Designing a minibinder against RecX

The target is RecX, a regulatory protein from Cryptobacteroides. The site is a mostly helical surface where hydrophobic side chains lie among arginines and lysines.

Target sequence: MKRETAYLRILDRMRMLCSRREYCSSDIRGKIMASLAKSCPDIPENEIESMAAGAMSVLIADKYVDDSRYAAAYARDKSSISGWGPLKIRRALALKGLGRETIEEALAAADTEAASARMEKVLGTKLRSLISAGNNYRQKPETEGKSAEFAIRMKMLRFAASRGYGYEEAASVIERLMSEL

Starting minibinder, 74 residues: MTREERRELLAALRMLLRAAANEVARLEPRNREEYRRYAREAIRQFRETFDDLGVDDPRLRRRFLRALRRRLGL

The predicted pose of the binder on its target:
Amino acid sequence: MKRETAYLRILDRMRMLCSRREYCSSDIRGKIMASLAKSCPDIPENEIESMAAGAMSVLIADKYVDDSRYAAAYARDKSSISGWGPLKIRRALALKGLGRETIEEALAAADTEAASARMEKVLGTKLRSLISAGNNYRQKPETEGKSAEFAIRMKMLRFAASRGYGYEEAASVIERLMSEL
Amino acid sequence: MTREERRELLAALRMLLRAAANEVARLEPRNREEYRRYAREAIRQFRETFDDLGVDDPRLRRRFLRALRRRLGL
């Protein structure tokens, strides 16, 4: 297959993909390079990279790919739907190759009172699950209850860390939630 | 792992180490035996952080466990 024909077909395929959902530039560049290598196995890697750069320029110019738009959508979806904290979102976007300024703008746009309320809801749900599984430690003798409370508080703090919530914010919410049992 | 990712992981480990030590104090142990019981539980709970955050490096695990024990006076 002629390289020009493969290039145009790959470009059209990328346009179709980007029309269905958001992709970051590193994802699309990788897809283009893999497709070119498969379709044109005799082309040197440096030339494949050049062809991919050209395709990326076209996709960006036509607004099929926009890393700022991608980051904003990603941060919004992970925060509101998946319940991720900002540290986890920042790490995931950094792994995708987005720059620090782009990531922080996306997090700032997603950082609202709604994000705080979602964190409290996520933590509250986890706490209720832990209490249900292990019985309410407030109903236990003092020594046993203190040990069970400690274990639950540590599980909550680890859970918050794994979700990428800021420690100070999460610890404050966890303390309040546990005091209200 | 990127340099930024490692920095954030280390920060999370340091904060959870402090949290584990602070929780021993929060429980207000009444004597040395009760303190040691809470301290052992703090170490056990903190150790689970390594799996939860994906810390597989045994040298890093040992470093943080030693730091926690030192902070607890063990």

Every structure and every change in binding described here is a computational prediction, and none has been observed in an experiment.

Residues numbered up to 74 are the binder's, and all higher numbers are the target's. At the start, binder helix 1 runs past target R91, Y167, L157 and F150, and helix 2 lies against F150, M154 and R158. Each round mutates the reference, meaning the best design so far, and is judged against it.

Round 1 combines A20→V, E41→K and A42→L. A20 in helix 1 touches target M154, while E41 and A42 in helix 2 rest on F150. Assessing these mutations suggests poorer binding to the target. The variant cannot be placed reliably, so its contacts are unknown. Larger side chains may crowd the interface, or the lysine may suit this basic surface badly.

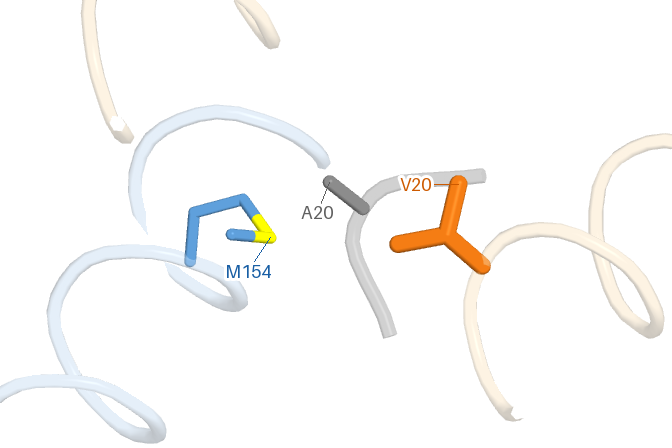
A20→V near target M154, with the variant laid onto the earlier pose; in all close-ups the old side chain is gray, the new one orange and target residues blue. In every panel, a dashed line is a polar contact in that particular model; the description keeps to bonds found in a majority of the models.

Round 2 makes E4→A, E23→D and E48→K. E4 grazes target R100, E23 lies against F150 and forms a salt bridge with R153, and E48 leans on R158. Under these mutations, the interface is predicted to weaken. Again no dependable pose emerges. Losing acids and adding a lysine near arginines is a plausible cause, and the starting design remains the reference.

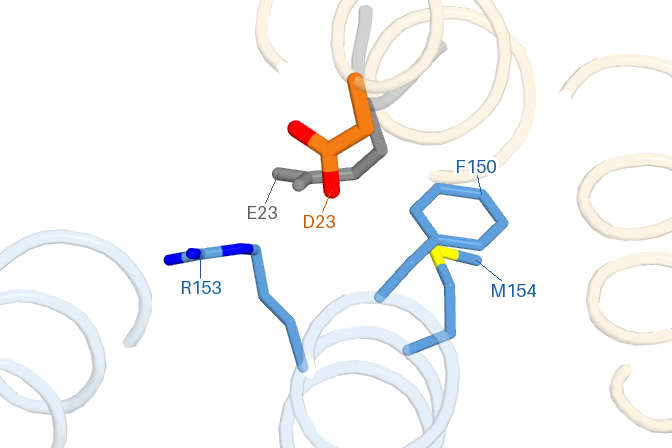
E23→D with target F150, R153 and M154.

Round 3 brings us to L53→H, in helix 2, where the leucine contacts target A161 and S162. It helps predicted binding greatly. The histidine keeps the S162 contact and the binder shifts: A12 and M15 reach A161 and L16 reaches R158, while E5 leaves R91 and L95 and A20 draws away from M154. The gain probably comes from this reseating of helix 1, since the histidine's own contact explains little. H53 is carried forward.

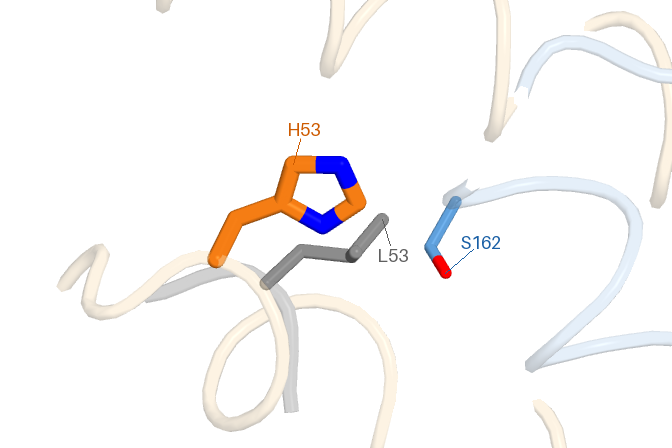
L53→H beside target S162, with the old binder laid onto the new pose.

Round 4 changes helix 2 with Y38→L, E41→V and D52→Y. Y38 and E41 sit against target F150, and D52 forms a salt bridge with R158. Following these mutations, predicted binding is sharply reduced. L38 touches K146 instead, V41 stays on F150, and Y52 lies against R158 and hydrogen-bonds to S162. The pose moves, pulling A12, M15 and L16 off A161. The new hydrogen bond seems a poor trade for these contacts and the salt bridge.

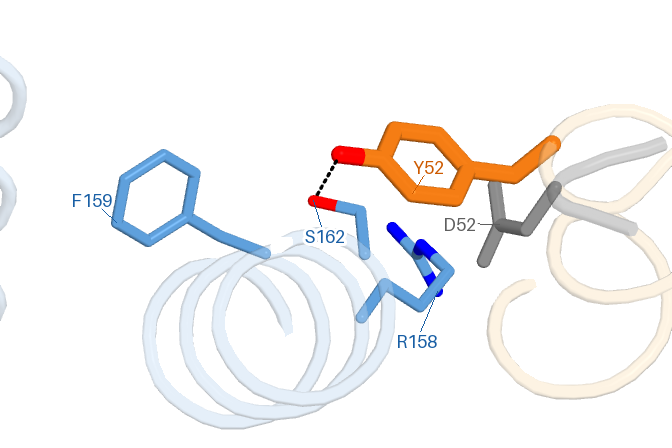
D52→Y with target R158, F159 and S162, the old binder laid onto the new pose.

Round 5 makes E8→D, A12→H and L16→Y along helix 1. E8 only brushes target K88, A12 touches A161, and L16 contacts L157, R158 and A161. With these mutations, predicted binding comes out stronger than for the reference. In a shifted pose, D8 forms salt bridges with R90 and R100. H12 fits against L87, A161 and G164, and hydrogen-bonds to the A161 backbone. Y16 spreads over L157, A160, A161 and Y167, and hydrogen-bonds to the Y165 backbone.

Small target residues leave room for rings and expose backbone to polar groups, which likely outweighs the loss of binder R18's salt bridge with E168. All three mutations are kept, and they share the credit.

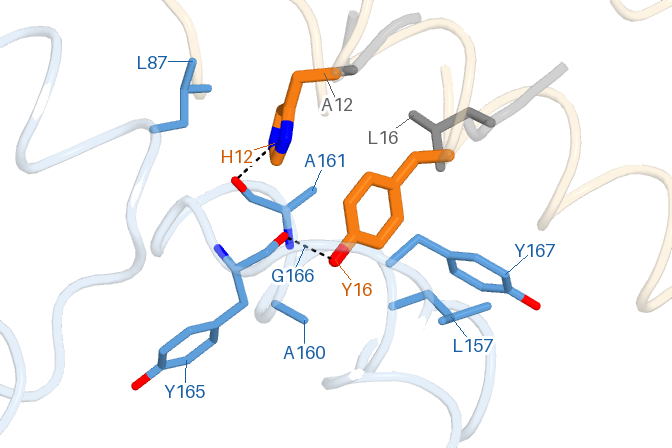
L16→Y and A12→H among target L87, L157, A161, Y165 and Y167, with the old binder laid onto the new pose.

Round 6 tries E4→L and H12→I. E4 now rests on target R100, and H12 lies by L87, A161 and G164 with its hydrogen bond to the backbone. Evaluating the pair suggests much poorer binding. L4 meets R91 and L95, I12 touches A161 and S162, and as the binder moves, D8 loses its salt bridges. Isoleucine's side chain cannot hydrogen-bond, so this end of the helix may have lost an anchor.

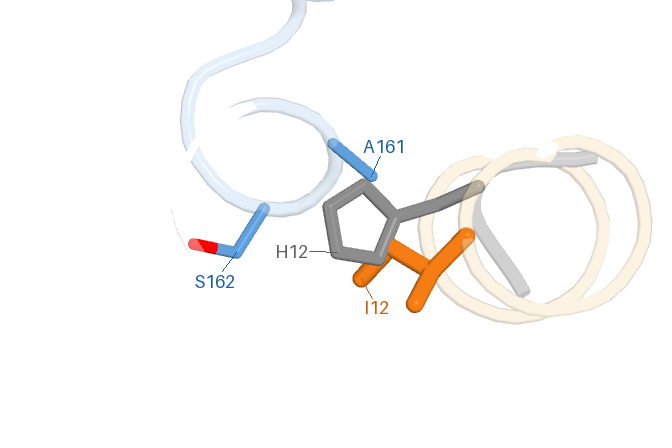
H12→I with target A161 and S162, the old binder laid onto the new pose.

Round 7 pairs A19→L with E41→Q. A19 touches target Y167, and E41 contacts F150 and A151. Under these mutations, the interface is expected to become far weaker. No trustworthy pose is found, so contacts offer no explanation. Leucine may be too large for position 19, or the charge at 41 may matter.

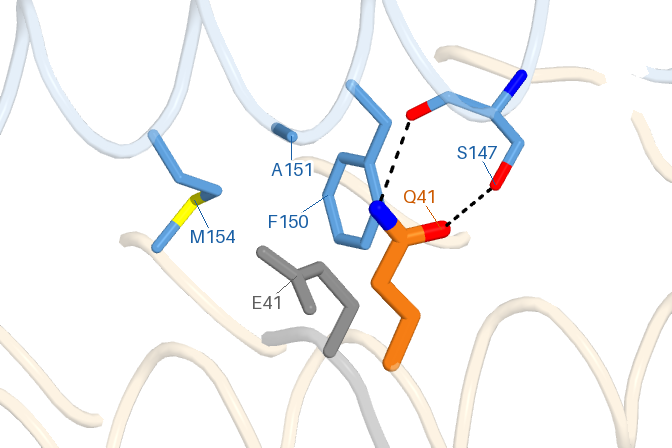
E41→Q with target S147, F150, A151 and M154.

Round 8 turns to A20→M and E23→L in helix 1. A20 hardly reaches target M154, while E23 lies against R153, M154 and L157 and forms a salt bridge with R153. The pair helps predicted binding. M20 extends to M154, L157 and R158, and L23 covers F150, R153 and M154. Binder A19 also gains L157, and A42 gains M154. Burying this hydrophobic patch appears to be worth more than the salt bridge, and both mutations join the reference.

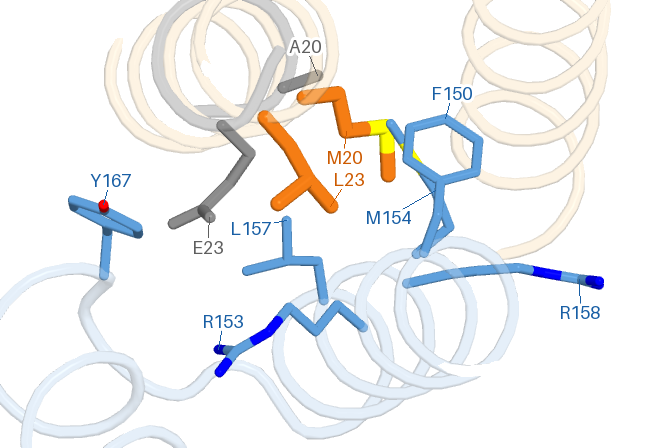
E23→L and A20→M with target F150, R153, M154, L157, R158 and Y167.

Round 9 makes E41→P alone, at a helix 2 residue that rests on target F150. Following this mutation, predicted binding is reduced. The proline only skims F150 and M154. Y16 gains a hydrogen bond to the G166 backbone, but the A19–L157 and A42–M154 contacts go, as does binder R26's salt bridge with E175. Proline lacks the amide hydrogen that a helix uses, so it may disturb helix 2 besides removing a charge.

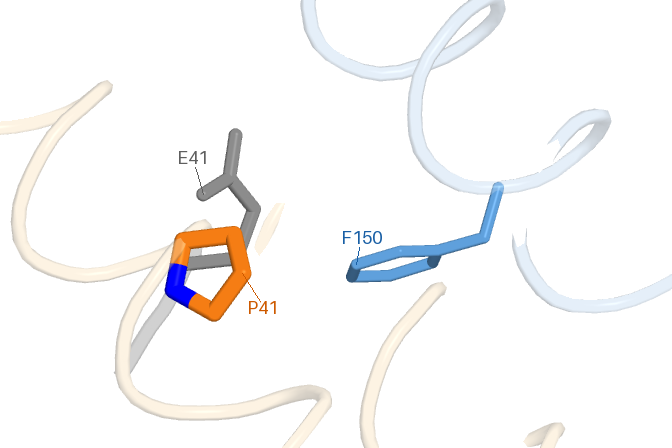
E41→P beside target F150.

Round 10 combines R7→K, D8→G and Y16→I. R7 sits near the like-charged target R100, D8 pairs with R90 and R100, and Y16 spans L157 to Y167, bonding to the Y165 backbone. With these mutations, predicted binding comes out far weaker than for the reference. K7 and G8 make no lasting contact, and I16 touches only A161. Losing the salt bridges and the ring together probably explains the size of the drop.

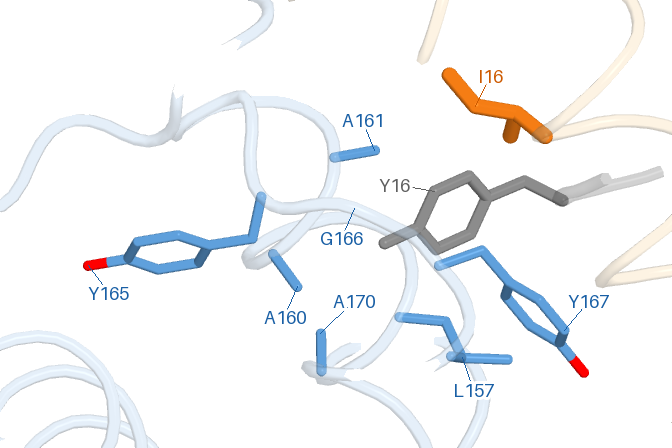
Y16→I with target L157, A160, A161, Y165 and Y167.

Round 11 makes D8→M and M20→Y. D8 is the partner of target R90 and R100, and M20 lies on M154, L157 and R158. Modelling these mutations suggests poorer binding. M8 merely leans on R90, although E4 picks up a salt bridge with R100. Y20 keeps M154 and L157 and hydrogen-bonds to the R158 backbone, while A42 loses M154. The missing acid may be responsible, or a rigid ring may fit less well than flexible methionine.

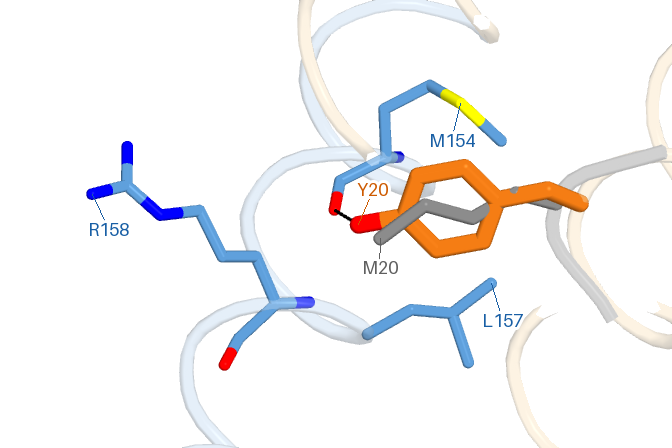
M20→Y with target M154, L157 and R158.

Round 12 tests R30→Y, in the loop after helix 1, where the arginine just grazes target T143. Under this mutation, the interface is predicted to become much weaker. Y30 finds no stable partner, and A19 loses L157. These small contact changes do not account for so large an effect.

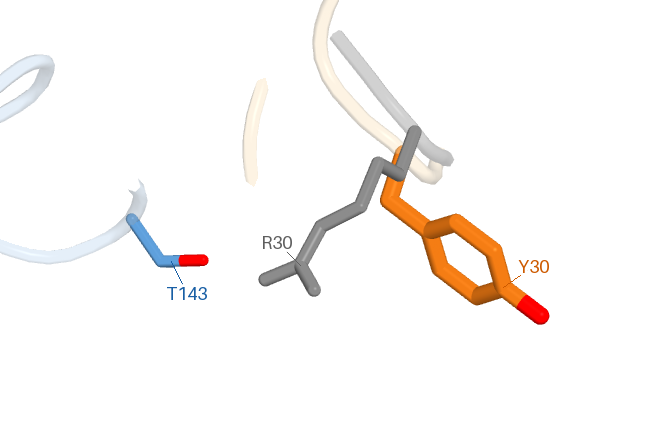
R30→Y near target T143.

Round 13 takes up A19→M and M20→L. A19 fits against target L157 and Y167, and M20 against M154, L157 and R158. The pair hurts predicted binding severely. M19 adds a contact with A161, but L20 retains only M154. The pose shifts, separating E4 from R100 and D8 from R90. Bulk at 19 may push the helix out of place, as could also be true of leucine in round 7, while the shorter L20 may lack reach.

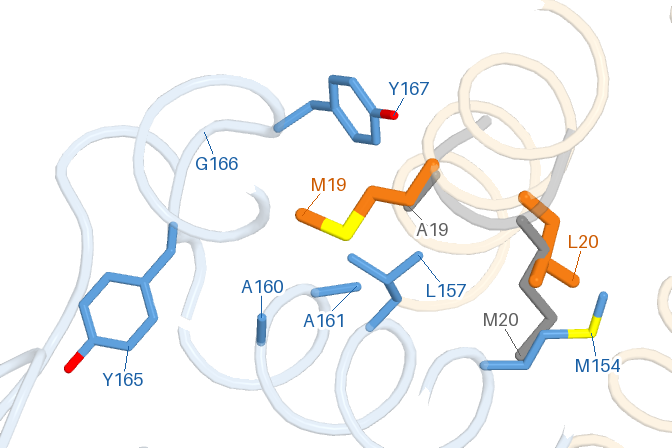
A19→M and M20→L with target M154, L157, A161 and Y167, the old binder laid onto the new pose.

Round 14 makes Y16→L and E28→K. Y16 covers target L157, A160, A161 and Y167 and bonds to the Y165 backbone, while loop residue E28 hydrogen-bonds to K146 through its own backbone. Following these mutations, predicted binding is reduced. L16 keeps just L157 and A161, K28 has no persistent contact, and M20 slips off L157. Leucine probably underfills the tyrosine's space, and a lysine near K146 may add repulsion.

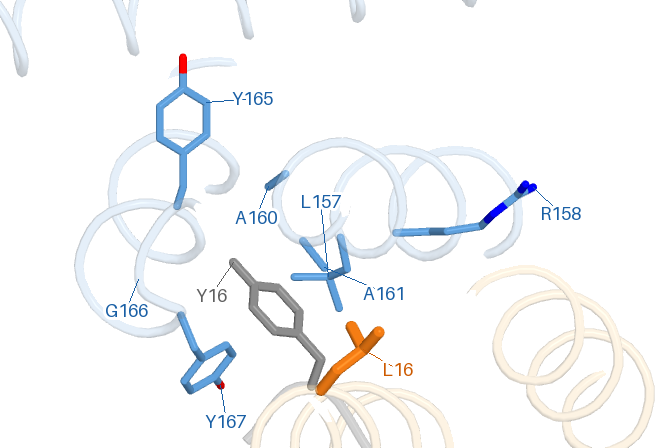
Y16→L with target L157, A160, A161, Y165 and Y167.

Round 15 pairs Y16→N with L27→S. Y16 occupies the space between target L157 and Y167, and L27 in the loop rests on F150. With these mutations, predicted binding comes out much weaker than for the reference. The binder adopts a different pose, with N16 against M154 and R158 and S27 faintly touching R91. Small polar side chains presumably cannot supply the packing that held the earlier arrangement.

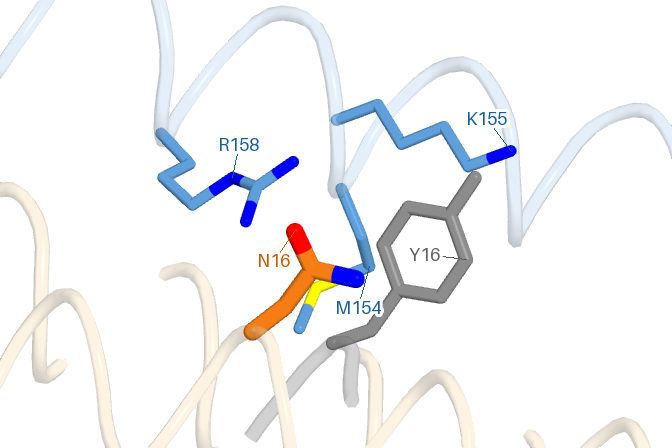
Y16→N with target M154, K155 and R158, the old binder laid onto the new pose.

Round 16 makes R7→K and Y38→F. R7 lies close to target R100, and Y38 contacts S147 and F150. Comparing the variant with the reference suggests essentially unchanged binding. K7 has no regular partner, while F38 keeps the tyrosine's contacts and adds K146. The hydroxyl at 38 seems dispensable, and unless the effects cancel, R7→K probably contributed little to the drop in round 10. The reference stays as it is.

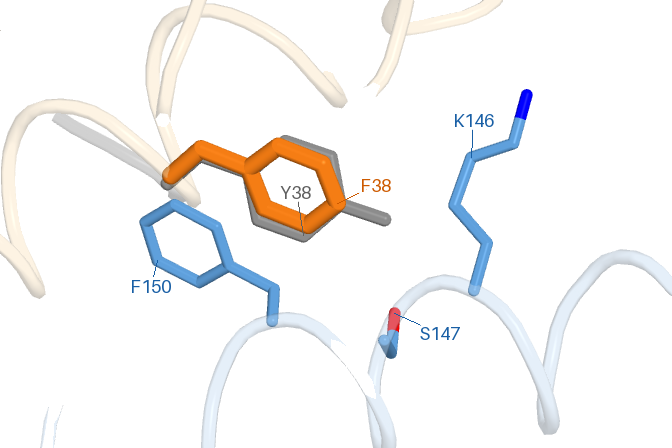
Y38→F with target K146, S147 and F150.

Round 17 combines R7→G, V24→A and P29→E. R7 neighbours target R100, V24 sits on F150, and loop residue P29 brushes K146. Under these mutations, the interface is expected to become far weaker. G7 and E29 hold no contact, A24 scarcely reaches F150, and R26 loses its salt bridge with E175. Thinner cover over F150 may contribute, as may a helix loosened by glycine or a loop freed of its proline.

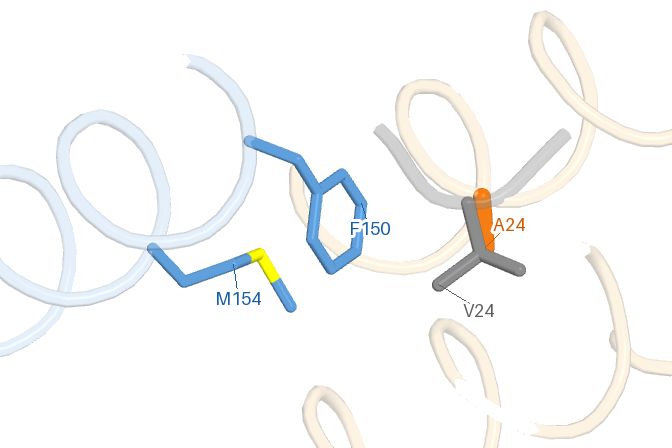
V24→A with target F150 and M154.

The best design overall is the one from round 8, carrying E8→D, A12→H, L16→Y, A20→M, E23→L and L53→H. It is predicted to bind far better than the starting design, and its interface is modelled with confidence.

Final sequence: MTREERRDLLAHLRMYLRAMANLVARLEPRNREEYRRYAREAIRQFRETFDDHGVDDPRLRRRFLRALRRRLGL

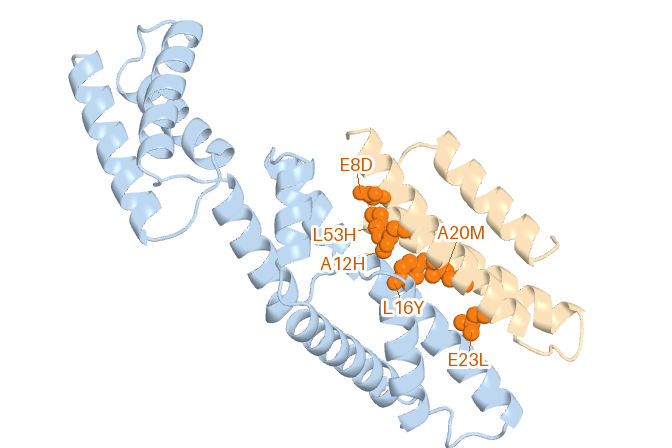
The final complex, with the target pale blue, the binder pale orange and side chains that differ from the start as orange spheres.

For this target, the predictions favor rings that can also hydrogen-bond to the backbone around A161 and Y165. Binder H12 and Y16 do this, as does H53, which in the final model bonds to the A161 backbone and, through its own backbone, to R91. Only H53 among the retained mutations was introduced alone, so the other preferences are less certain.

Over target F150, M154 and L157, the predictions favor hydrophobic cover: flexible methionine at binder position 20, leucine at 23 and 27, valine at 24 and an aromatic ring at 38, with a small alanine at 19. They favor acids facing the target's arginines, with D8 toward R90 and R100, and E48 and D52 toward R158.

The changes they disfavor are shrinking Y16, making position 12 aliphatic, enlarging A19, removing those acids, replacing E41 (particularly with proline) and putting tyrosine in place of loop residue R30.